Target, an alkyl hydroperoxide reductase subunit C/thiol-specific antioxidant domain-containing protein from Bacteroidota: MKLVSGQKAPLFVTKDIFGNIIDLSQIENQKIILSFFRYAECPMCNVQIAKIMLQKENFAKHNLKLITVFESSEESLKASIYDRHSFDFVIIADRNRELYTLYGVHPSWFKTIRTFSLKAIQNLKLAFKNEFKIMGRVEGTINQIPADFLIGKDKQIEIAHYGNSVIDHYPLEKLLN

Starting design, a 63-residue minibinder: HPESPEERRRRLRREAFEALDALERLVEAGDSGEAVEERKKELIAKIYTIGSELYEVALEEAQ

Co-folded model of the target and the binder:
């Protein structure tokens, strides 16, 4: 079931890719951005991670804690996200989809298919023709759709964004400005 | 003779292009229905599978 603004955020306790305890109830005096991604090697996920890193100082400026969730192994995430981008925000490997289920973040073939516009297909054909690395190594659910949540200091959901395509994350500028 | 990594890459790219071309034709046609959507799903899954296989070839060449 999809979550809505004004609702209490589902609480959880888990570990990040380094074994640090992440207890949502124990994060004090900060708003939280909880962002659900697809898989570690996903090119569009890596573009979004790069965009986040360009705005890194603005997260601290706005006192925002960023927690990212992927359906990938700790090993893949350390290589593809942590090391590649120097990405030092929280990274959770949710291989069993426990957090995805808790937040109602579901795969969708309909939304995945609609991502493949004529323009997107033509761009992919050019990419394969030019021998670029295209999809990366797929892990987990091919048709996973992104989602983003802004959680207030009182642990209520302020924004619940369920993506409409495989590339649809809530705009960072709306969170940081 | 076993397929070389270069031959594998070429075959996989050709197969990906063929799947993308088929997907493009379905999207251009604009038809709807369960059978059409299932075919789009099959092609998309194939494209992702090929992408993962190309990644494996690149890993082997780097070793």
């Amino acid at each position: 079931m999809k979550l809505v603004s004004g609702q209490k955020a589902p609480l959880f306790v888990t570990k990040d890719i380094f074994g640090n305890i992440i207890d949502l109830s124990q994060i004090e005096n900060q708003k939280i951005i909880l962002s659900f991604f697809r898989y570690a090697e996903c090119p569009m996920c890596n573009v979004q991670i790069a965009k986040i890193m360009l705005q890194k100082e603005n997260f601290a400026k706005h006192n925002l804690k960023l927690i990212t969730v992927f359906e990938s192994s700790e090993e893949s995430l350390k290589a593809s996200i942590y090391d590649r981008h120097s990405f030092d925000f929280v990274i959770i490997a949710d291989r069993n989809r426990e957090l995805y289920t808790l937040y109602g973040v579901h795969p969708s073939w309909f939304k995945t298919i609609r991502t493949f516009s004529l323009k997107a297909i033509q761009n992919l054909k050019l990419a394969f023709k030019n021998e670029f690395k295209i999809m990366g190594r797929v892990e987990g659910t091919i048709n996973q759709i992104p989602a983003d949540f802004l959680i207030g200091k009182d642990k209520q959901i302020e924004i619940a964004h369920y993506g409409n395509s495989v590339i649809d994350h809530y705009p960072l500028e709306k969170l940081l400005n | 003779h076993p397929e070389s990594p270069e031959e594998r890459r070429r075959r996989l790219r050709r197969e990906a292009f063929e799947a993308l071309d088929a997907l493009e034709r379905l999207v251009e046609a604009g038809d709807s229905g369960e059978a059409v959507e299932e075919r789009k799903k099959e092609l998309i899954a194939k494209i992702y599978t090929i992408g993962s296989e190309l990644y494996e070839v690149a890993l082997e060449e780097a070793q």

The site combines a largely nonpolar helical face, running from Trp109 to Lys129, with loops bearing target Arg38, Tyr39 and Glu41 and the stretch from Glu131 to Ile142. The binder lays two helices across it. Apart from those three labelled target residues, numbers above 100 belong to the target and lower ones to the binder. All structures and binding changes here come from a computational model judging predicted interfaces, not from measurement.

## Round 1: positions 27 and 41

Val27→Phe + Lys41→Phe replaces a valine touching Leu118 and Ile121 and a lysine lying against Trp109. Predicted affinity falls sharply, and no reliable pose emerges. Either ring may be too bulky for its place. The starting design remains the running best.

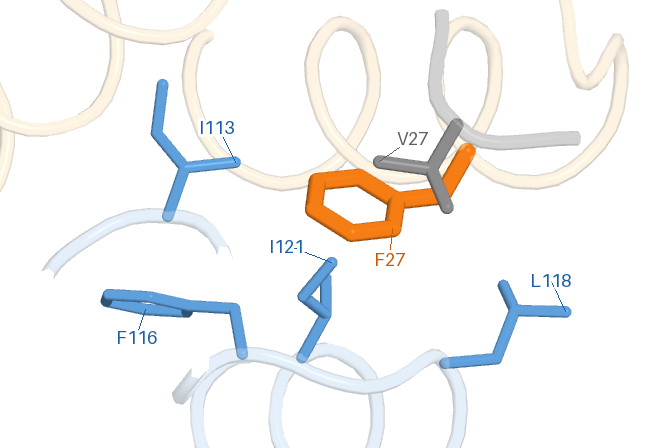
Val27→Phe near target Leu118 and Ile121, with the old side chain gray, the new one orange and target residues blue. Each close-up shows one of several predicted models, with close polar atoms joined by dashes; only those that persist from model to model count as bonds in the text.

## Round 2: positions 44 and 54

In Ile44→Met + Leu54→Phe, the outgoing isoleucine contacts Trp109, Ile113 and Phe116, and the leucine meets Phe128. The calculation strongly disfavors the pair and cannot place the binder with confidence. Both positions stay nonpolar, which suggests that shape matters at one or both.

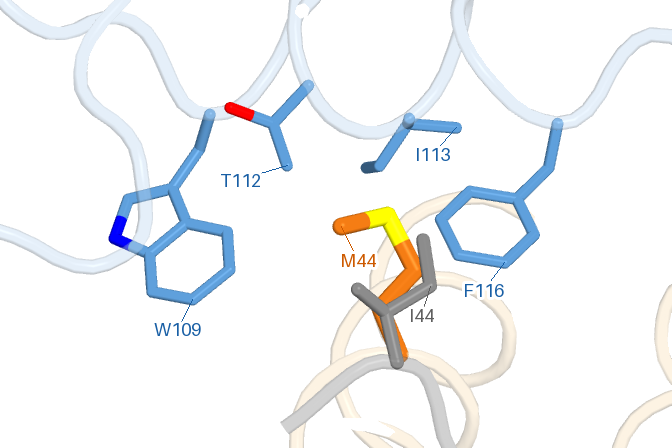
Ile44→Met with target Trp109, Ile113 and Phe116.

## Round 3: positions 17 and 48

Phe17→Tyr + Tyr48→Phe adds one hydroxyl and removes another. Phe17 rests on Lys125, while Tyr48 hydrogen-bonds to target Arg38 and touches target Tyr39, Phe116, Met135, Val138 and Ile142. Predicted affinity barely moves, and neither replacement is kept. Tyr17 still meets Lys125, and Phe48 loses only target Arg38 and Tyr39, so the ring probably matters more than its hydroxyl.

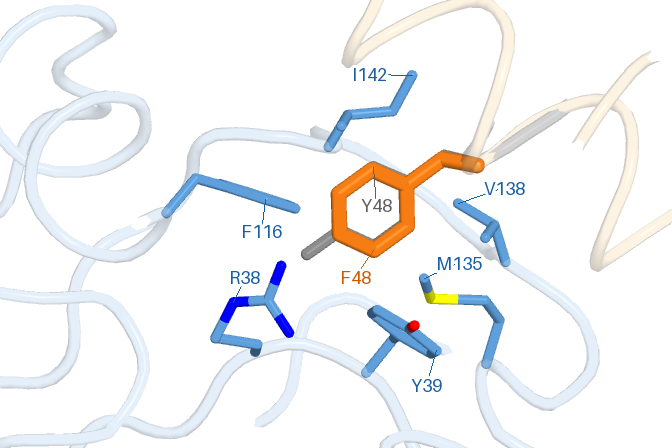
Tyr48→Phe among target Arg38, Tyr39, Phe116, Met135, Val138 and Ile142.

## Round 4: position 56

Glu56→Asp shortens an acid that forms a salt bridge with Arg137. Predicted binding is essentially unchanged, so Glu56 stays. Aspartate makes the same bridge, suggesting that either length serves.

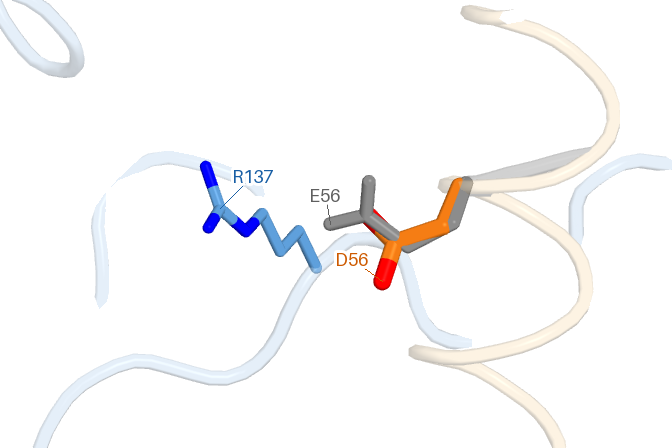
Glu56→Asp beside target Arg137.

## Round 5: positions 41 and 44

Lys41→Leu + Ile44→Pro alters two neighbors of Trp109, with Ile44 also reaching Ile113 and Phe116. Predicted affinity decreases steeply, leaving no trustworthy pose. Proline lacks the backbone NH that a helix needs and is the likelier culprit, though it is not tested alone.

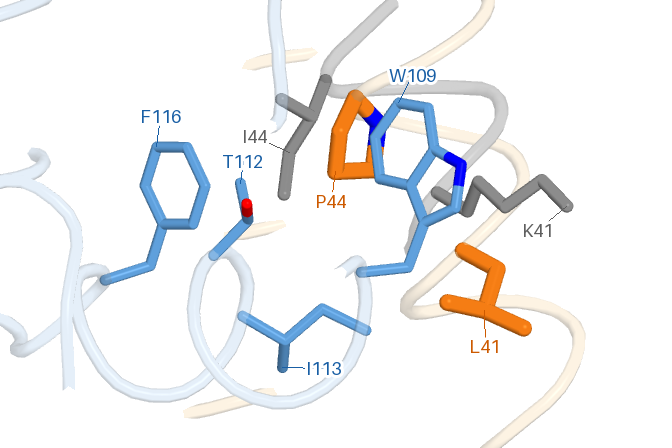
Lys41→Leu + Ile44→Pro near target Trp109, Ile113 and Phe116.

## Round 6: position 20

Leu20→Asp puts an acid where leucine nestles among Ile121, Leu124, Lys125 and Phe128. The replacement is predicted to diminish binding greatly, and the model finds no dependable arrangement. A short, charged group would probably shed water here without finding enough in return.

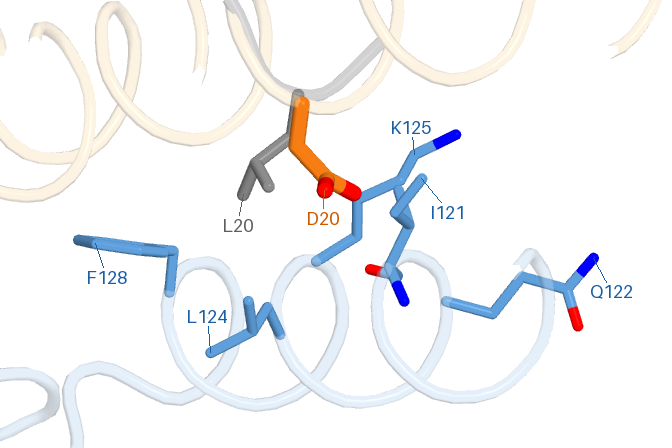
Leu20→Asp laid onto the earlier design's pose, with target Ile121, Leu124, Lys125 and Phe128.

## Round 7: position 55

Tyr55→Ala removes a ring that contacts Arg137 and target Glu41, hydrogen-bonding to the latter. Predicted affinity rises, and this variant becomes the running best.

Ala55 sits against Gly136 and Arg137. Elsewhere, Arg13 gains a hydrogen bond to the Phe128 backbone, Glu56 trades its Arg137 salt bridge for simple contact, and Tyr48 leaves target Tyr39. A small side chain may let the helix settle against the loop, outweighing the lost polar bonds.

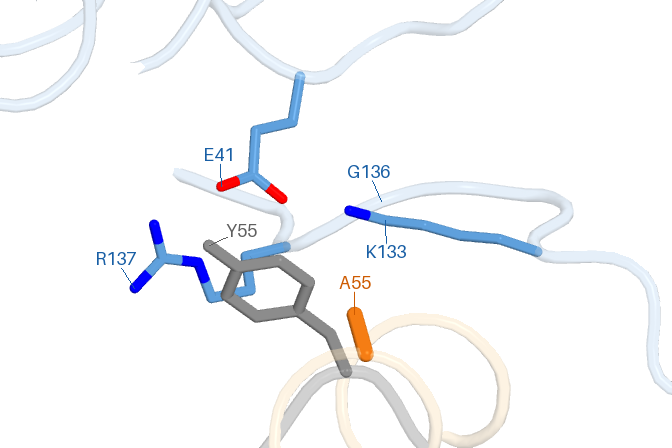
Tyr55→Ala with target Glu41, Gly136 and Arg137.

## Round 8: position 21

Asp21→Tyr exchanges an acid paired with Lys125 for a neutral ring. The calculation disfavors it heavily and yields no convincing pose. The lost salt bridge, the added bulk or both could be responsible.

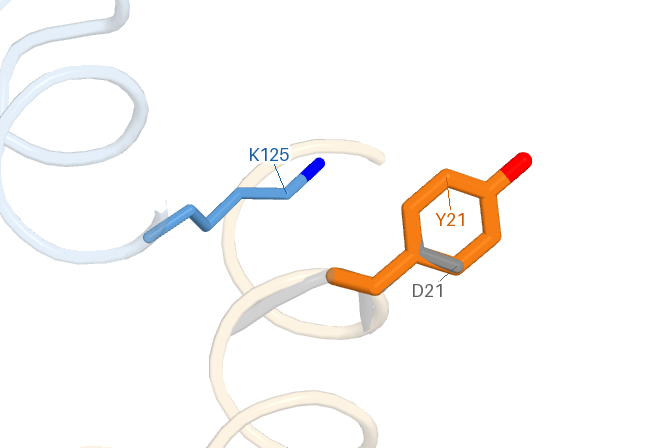
Asp21→Tyr laid onto the earlier design's pose, beside target Lys125.

## Round 9: position 41

Lys41→Arg retains the positive charge next to Trp109. Predicted affinity holds level, and lysine stays. Arginine also lies against the indole, so either long, basic side chain seems to fit.

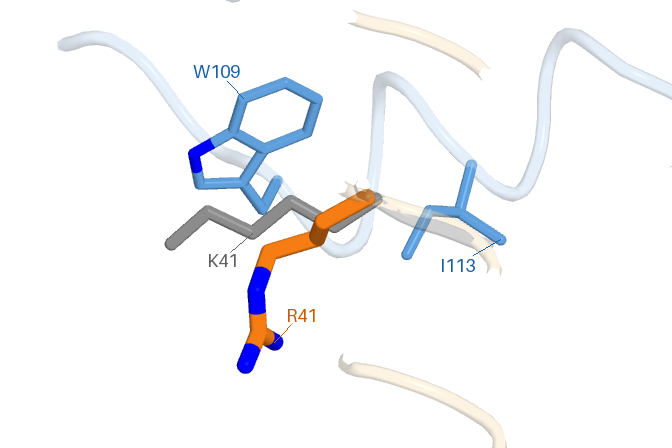
Lys41→Arg near target Trp109 and Ile113.

## Round 10: positions 41 and 56

Lys41→Trp + Glu56→Gln neutralizes the residues touching Trp109 and Arg137, respectively. A large fall in predicted affinity follows. Trp41 reaches both Trp109 and Ile113, but Gln56 only grazes Arg137, and Arg13 loses its backbone hydrogen bond. Every variant with a hydrophobic residue at 41 fares poorly, yet each carries a second replacement, so the cause remains open.

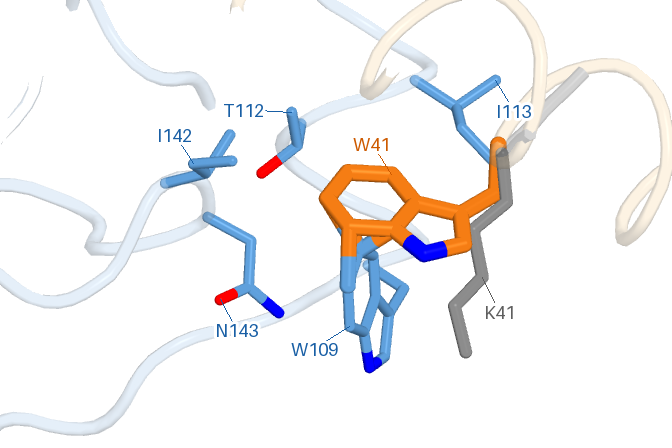
Lys41→Trp with target Trp109, Thr112 and Ile113.

## Round 11: position 24

Glu24→Arg reverses the charge of a residue that touches Ile121, hydrogen-bonds to Gln122 and forms a salt bridge with Lys125. The calculation is largely indifferent, and Glu24 is retained. Arg24 keeps Ile121 but brings like charge close to Lys125, while the Arg13 hydrogen bond and Val27's contact with Ile121 disappear. The contacts do not explain this tolerance.

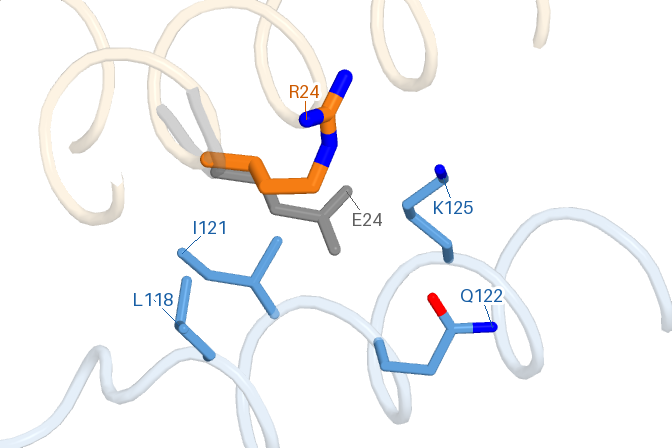
Glu24→Arg near target Ile121, Gln122 and Lys125.

## Round 12: position 48

Tyr48→Arg replaces the ring that bonds to target Arg38 and lies among Phe116, Met135, Val138 and Ile142. Predicted affinity drops drastically, with no credible pose. Since phenylalanine was tolerated, the likely problem is a positive charge in nonpolar surroundings, close to target Arg38.

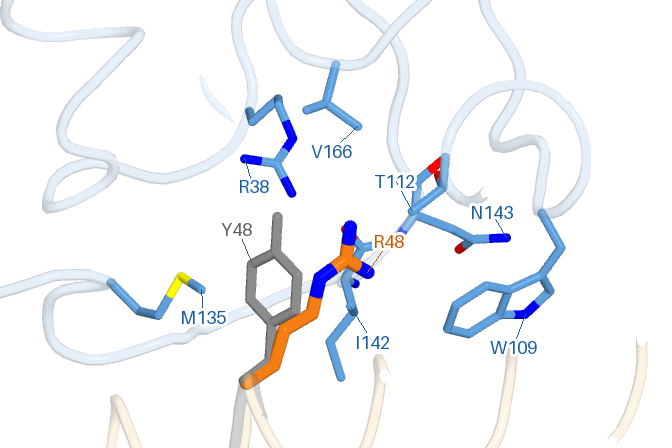
Tyr48→Arg laid onto the earlier design's pose, with target Arg38, Met135 and Ile142.

## Round 13: positions 13 and 51

Arg13→Tyr + Gly51→Met changes an arginine bonded to the Phe128 backbone and a glycine that scarcely reaches Phe128, Met135 and Gly136. The pair is predicted to boost binding and joins Ala55 in the running best.

Tyr13 lies against Phe128, Glu131 and Phe132, hydrogen-bonding to the Phe132 backbone. Met51 contacts Ile134 and Met135 and makes a backbone-to-backbone hydrogen bond with Gly136, whose backbone Ser52 now also binds. Ile47 leaves Phe128, and Tyr48 leaves Phe116 and Met135. Fuller coverage of the loop plausibly explains the gain, but neither replacement can be credited alone.

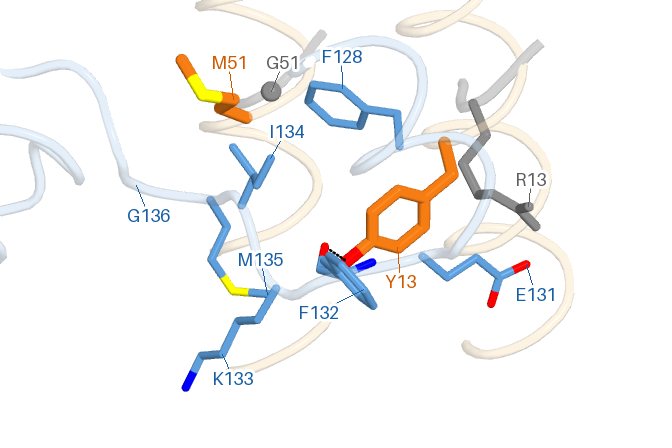
Arg13→Tyr + Gly51→Met along target Phe128 and the residues from Glu131 to Gly136.

## Round 14: position 44

Ile44→Ala trims the side chain spanning Trp109, Ile113 and Phe116. Predicted affinity decreases markedly. Ala44 touches only Phe116, and although neighbors find new contacts, Tyr48 loses its hydrogen bond to target Arg38 and Ser52 its bond to Gly136. Isoleucine probably both fills this patch and positions the helix.

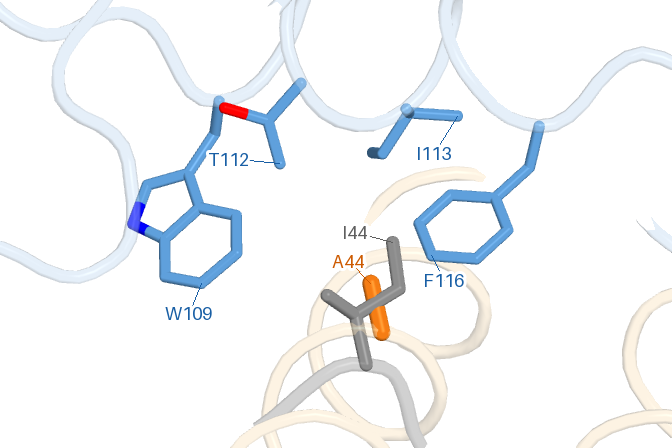
Ile44→Ala with target Trp109, Ile113 and Phe116.

## Round 15: position 20

Leu20→Phe enlarges the residue amid Ile121, Leu124, Lys125 and Phe128. Predicted affinity falls, so leucine stays. The ring gains Ile134 but loses Ile121; Met51 picks up Phe128, and the Ser52–Gly136 hydrogen bond breaks. The extra bulk may disturb how the other helix meets the loop.

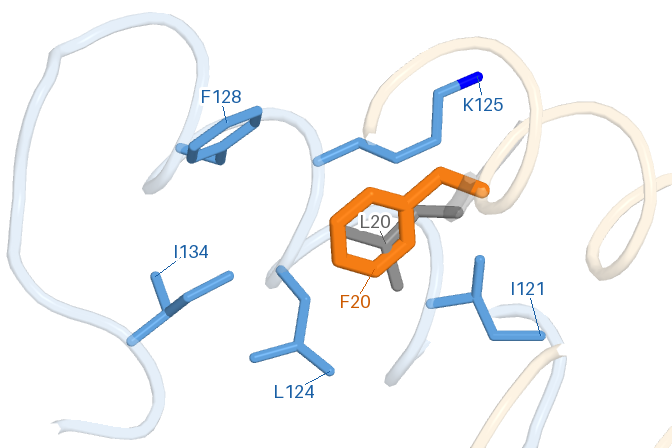
Leu20→Phe among target Ile121, Leu124, Lys125, Phe128 and Ile134.

## Round 16: position 24

Glu24→Gln removes the charge from the partner of Ile121, Gln122 and Lys125. There is no appreciable change in predicted affinity, and the replacement is set aside. Gln24 retains just a hydrogen bond to Lys125. Taken with the arginine result, this suggests that the salt bridge from position 24 is dispensable.

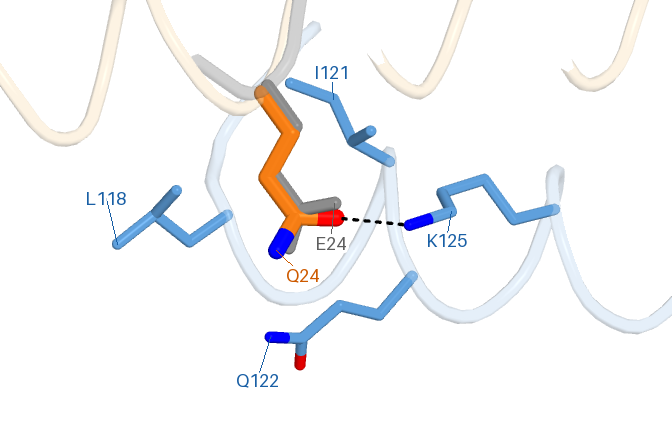
Glu24→Gln near target Ile121, Gln122 and Lys125.

## Round 17: positions 20 and 40

Leu20→Ile + Lys40→Ser changes the leucine reaching from Ile121 to Phe128 and a lysine resting on Ile113. The combination is strongly disfavored by the calculation. Ser40 still touches Ile113, but Ile20 loses Ile121 and Phe128, Tyr13 no longer packs against Phe132, and the Ser52–Gly136 bond goes. Branching nearer the backbone may fit poorly at 20, although serine could share the blame.

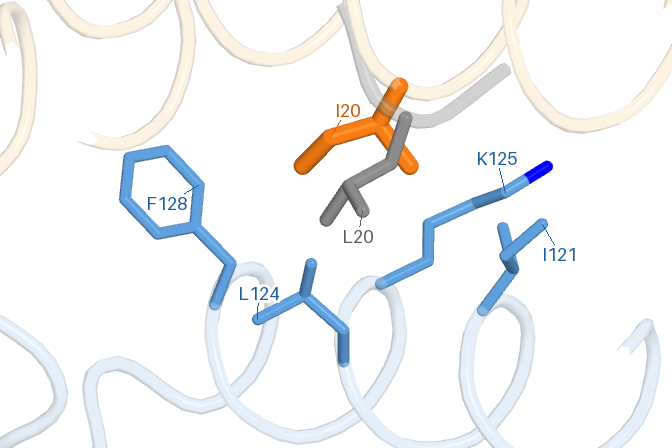
Leu20→Ile with target Ile121, Leu124, Lys125 and Phe128.

## Round 18: positions 20 and 44

Leu20→Trp + Ile44→Tyr places aromatics at the position facing Ile121, Leu124, Lys125 and Phe128 and the one facing Trp109, Ile113 and Phe116. Predicted affinity plunges, and no pose can be assigned reliably. Crowding at either or both is a reasonable inference.

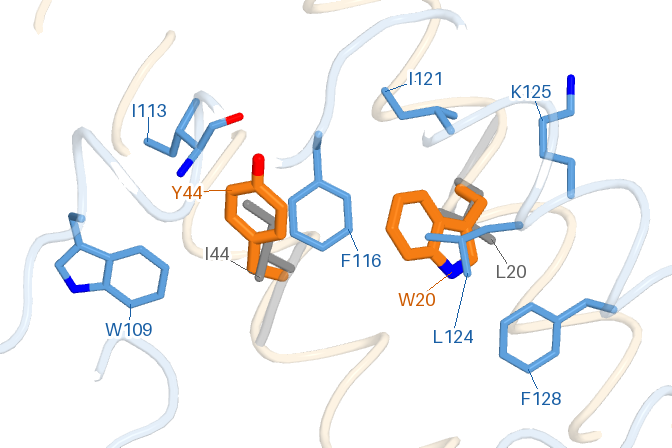
Leu20→Trp + Ile44→Tyr laid onto the earlier design's pose, with target Trp109, Phe116, Ile121 and Phe128.

## Round 19: positions 20 and 37

Leu20→Phe + Glu37→Lys alters the leucine between Ile121 and Phe128 and a glutamate that just brushes Ile113. Predicted affinity decreases. Lys37 remains peripheral, while Phe20 keeps all of leucine's partners and adds Phe116. The Ser52–Gly136 bond is again lost, so, as in round 15, the ring may unsettle the loop contact despite packing extensively.

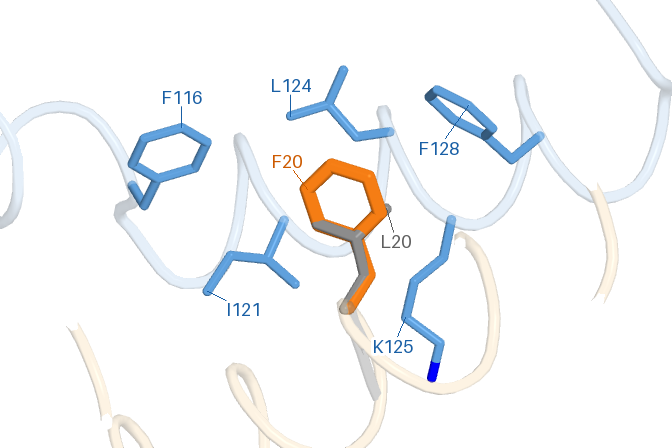
Leu20→Phe among target Phe116, Ile121, Leu124, Lys125 and Phe128.

## The final design

The overall best is the round 13 design: HPESPEERRRRLYREAFEALDALERLVEAGDSGEAVEERKKELIAKIYTIMSELAEVALEEAQ

It carries Arg13→Tyr + Gly51→Met + Tyr55→Ala. Its interface is confidently modelled, and its predicted affinity is far above that of the start.

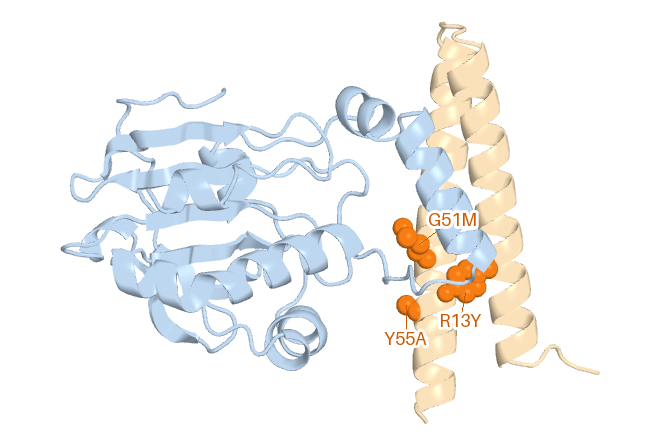
The final complex, with the target pale blue, the binder pale orange and the side chains that differ from the start as orange spheres.

## What this target wants

The predictions favor closely fitted aliphatic side chains on the helical face: leucine at 20, between Ile121 and Phe128, and isoleucine at 44, against Trp109, Ile113 and Phe116. Position 48 suits tyrosine or, apparently, phenylalanine, and position 21 prefers aspartate to tyrosine beside Lys125. Along the loop from Glu131 to Arg137, they favor a small residue at 55 and the combination of Tyr13 and Met51, with Ser52 bonding to the Gly136 backbone.

There is latitude at 24, between lysine and arginine at 41, and between glutamate and aspartate at 56. The calculations argue against an acid or a ring at 20, arginine at 48 and alanine at 44. Proline or larger residues at 44 and hydrophobic residues at 41 also look unfavorable, though these appear only in paired replacements.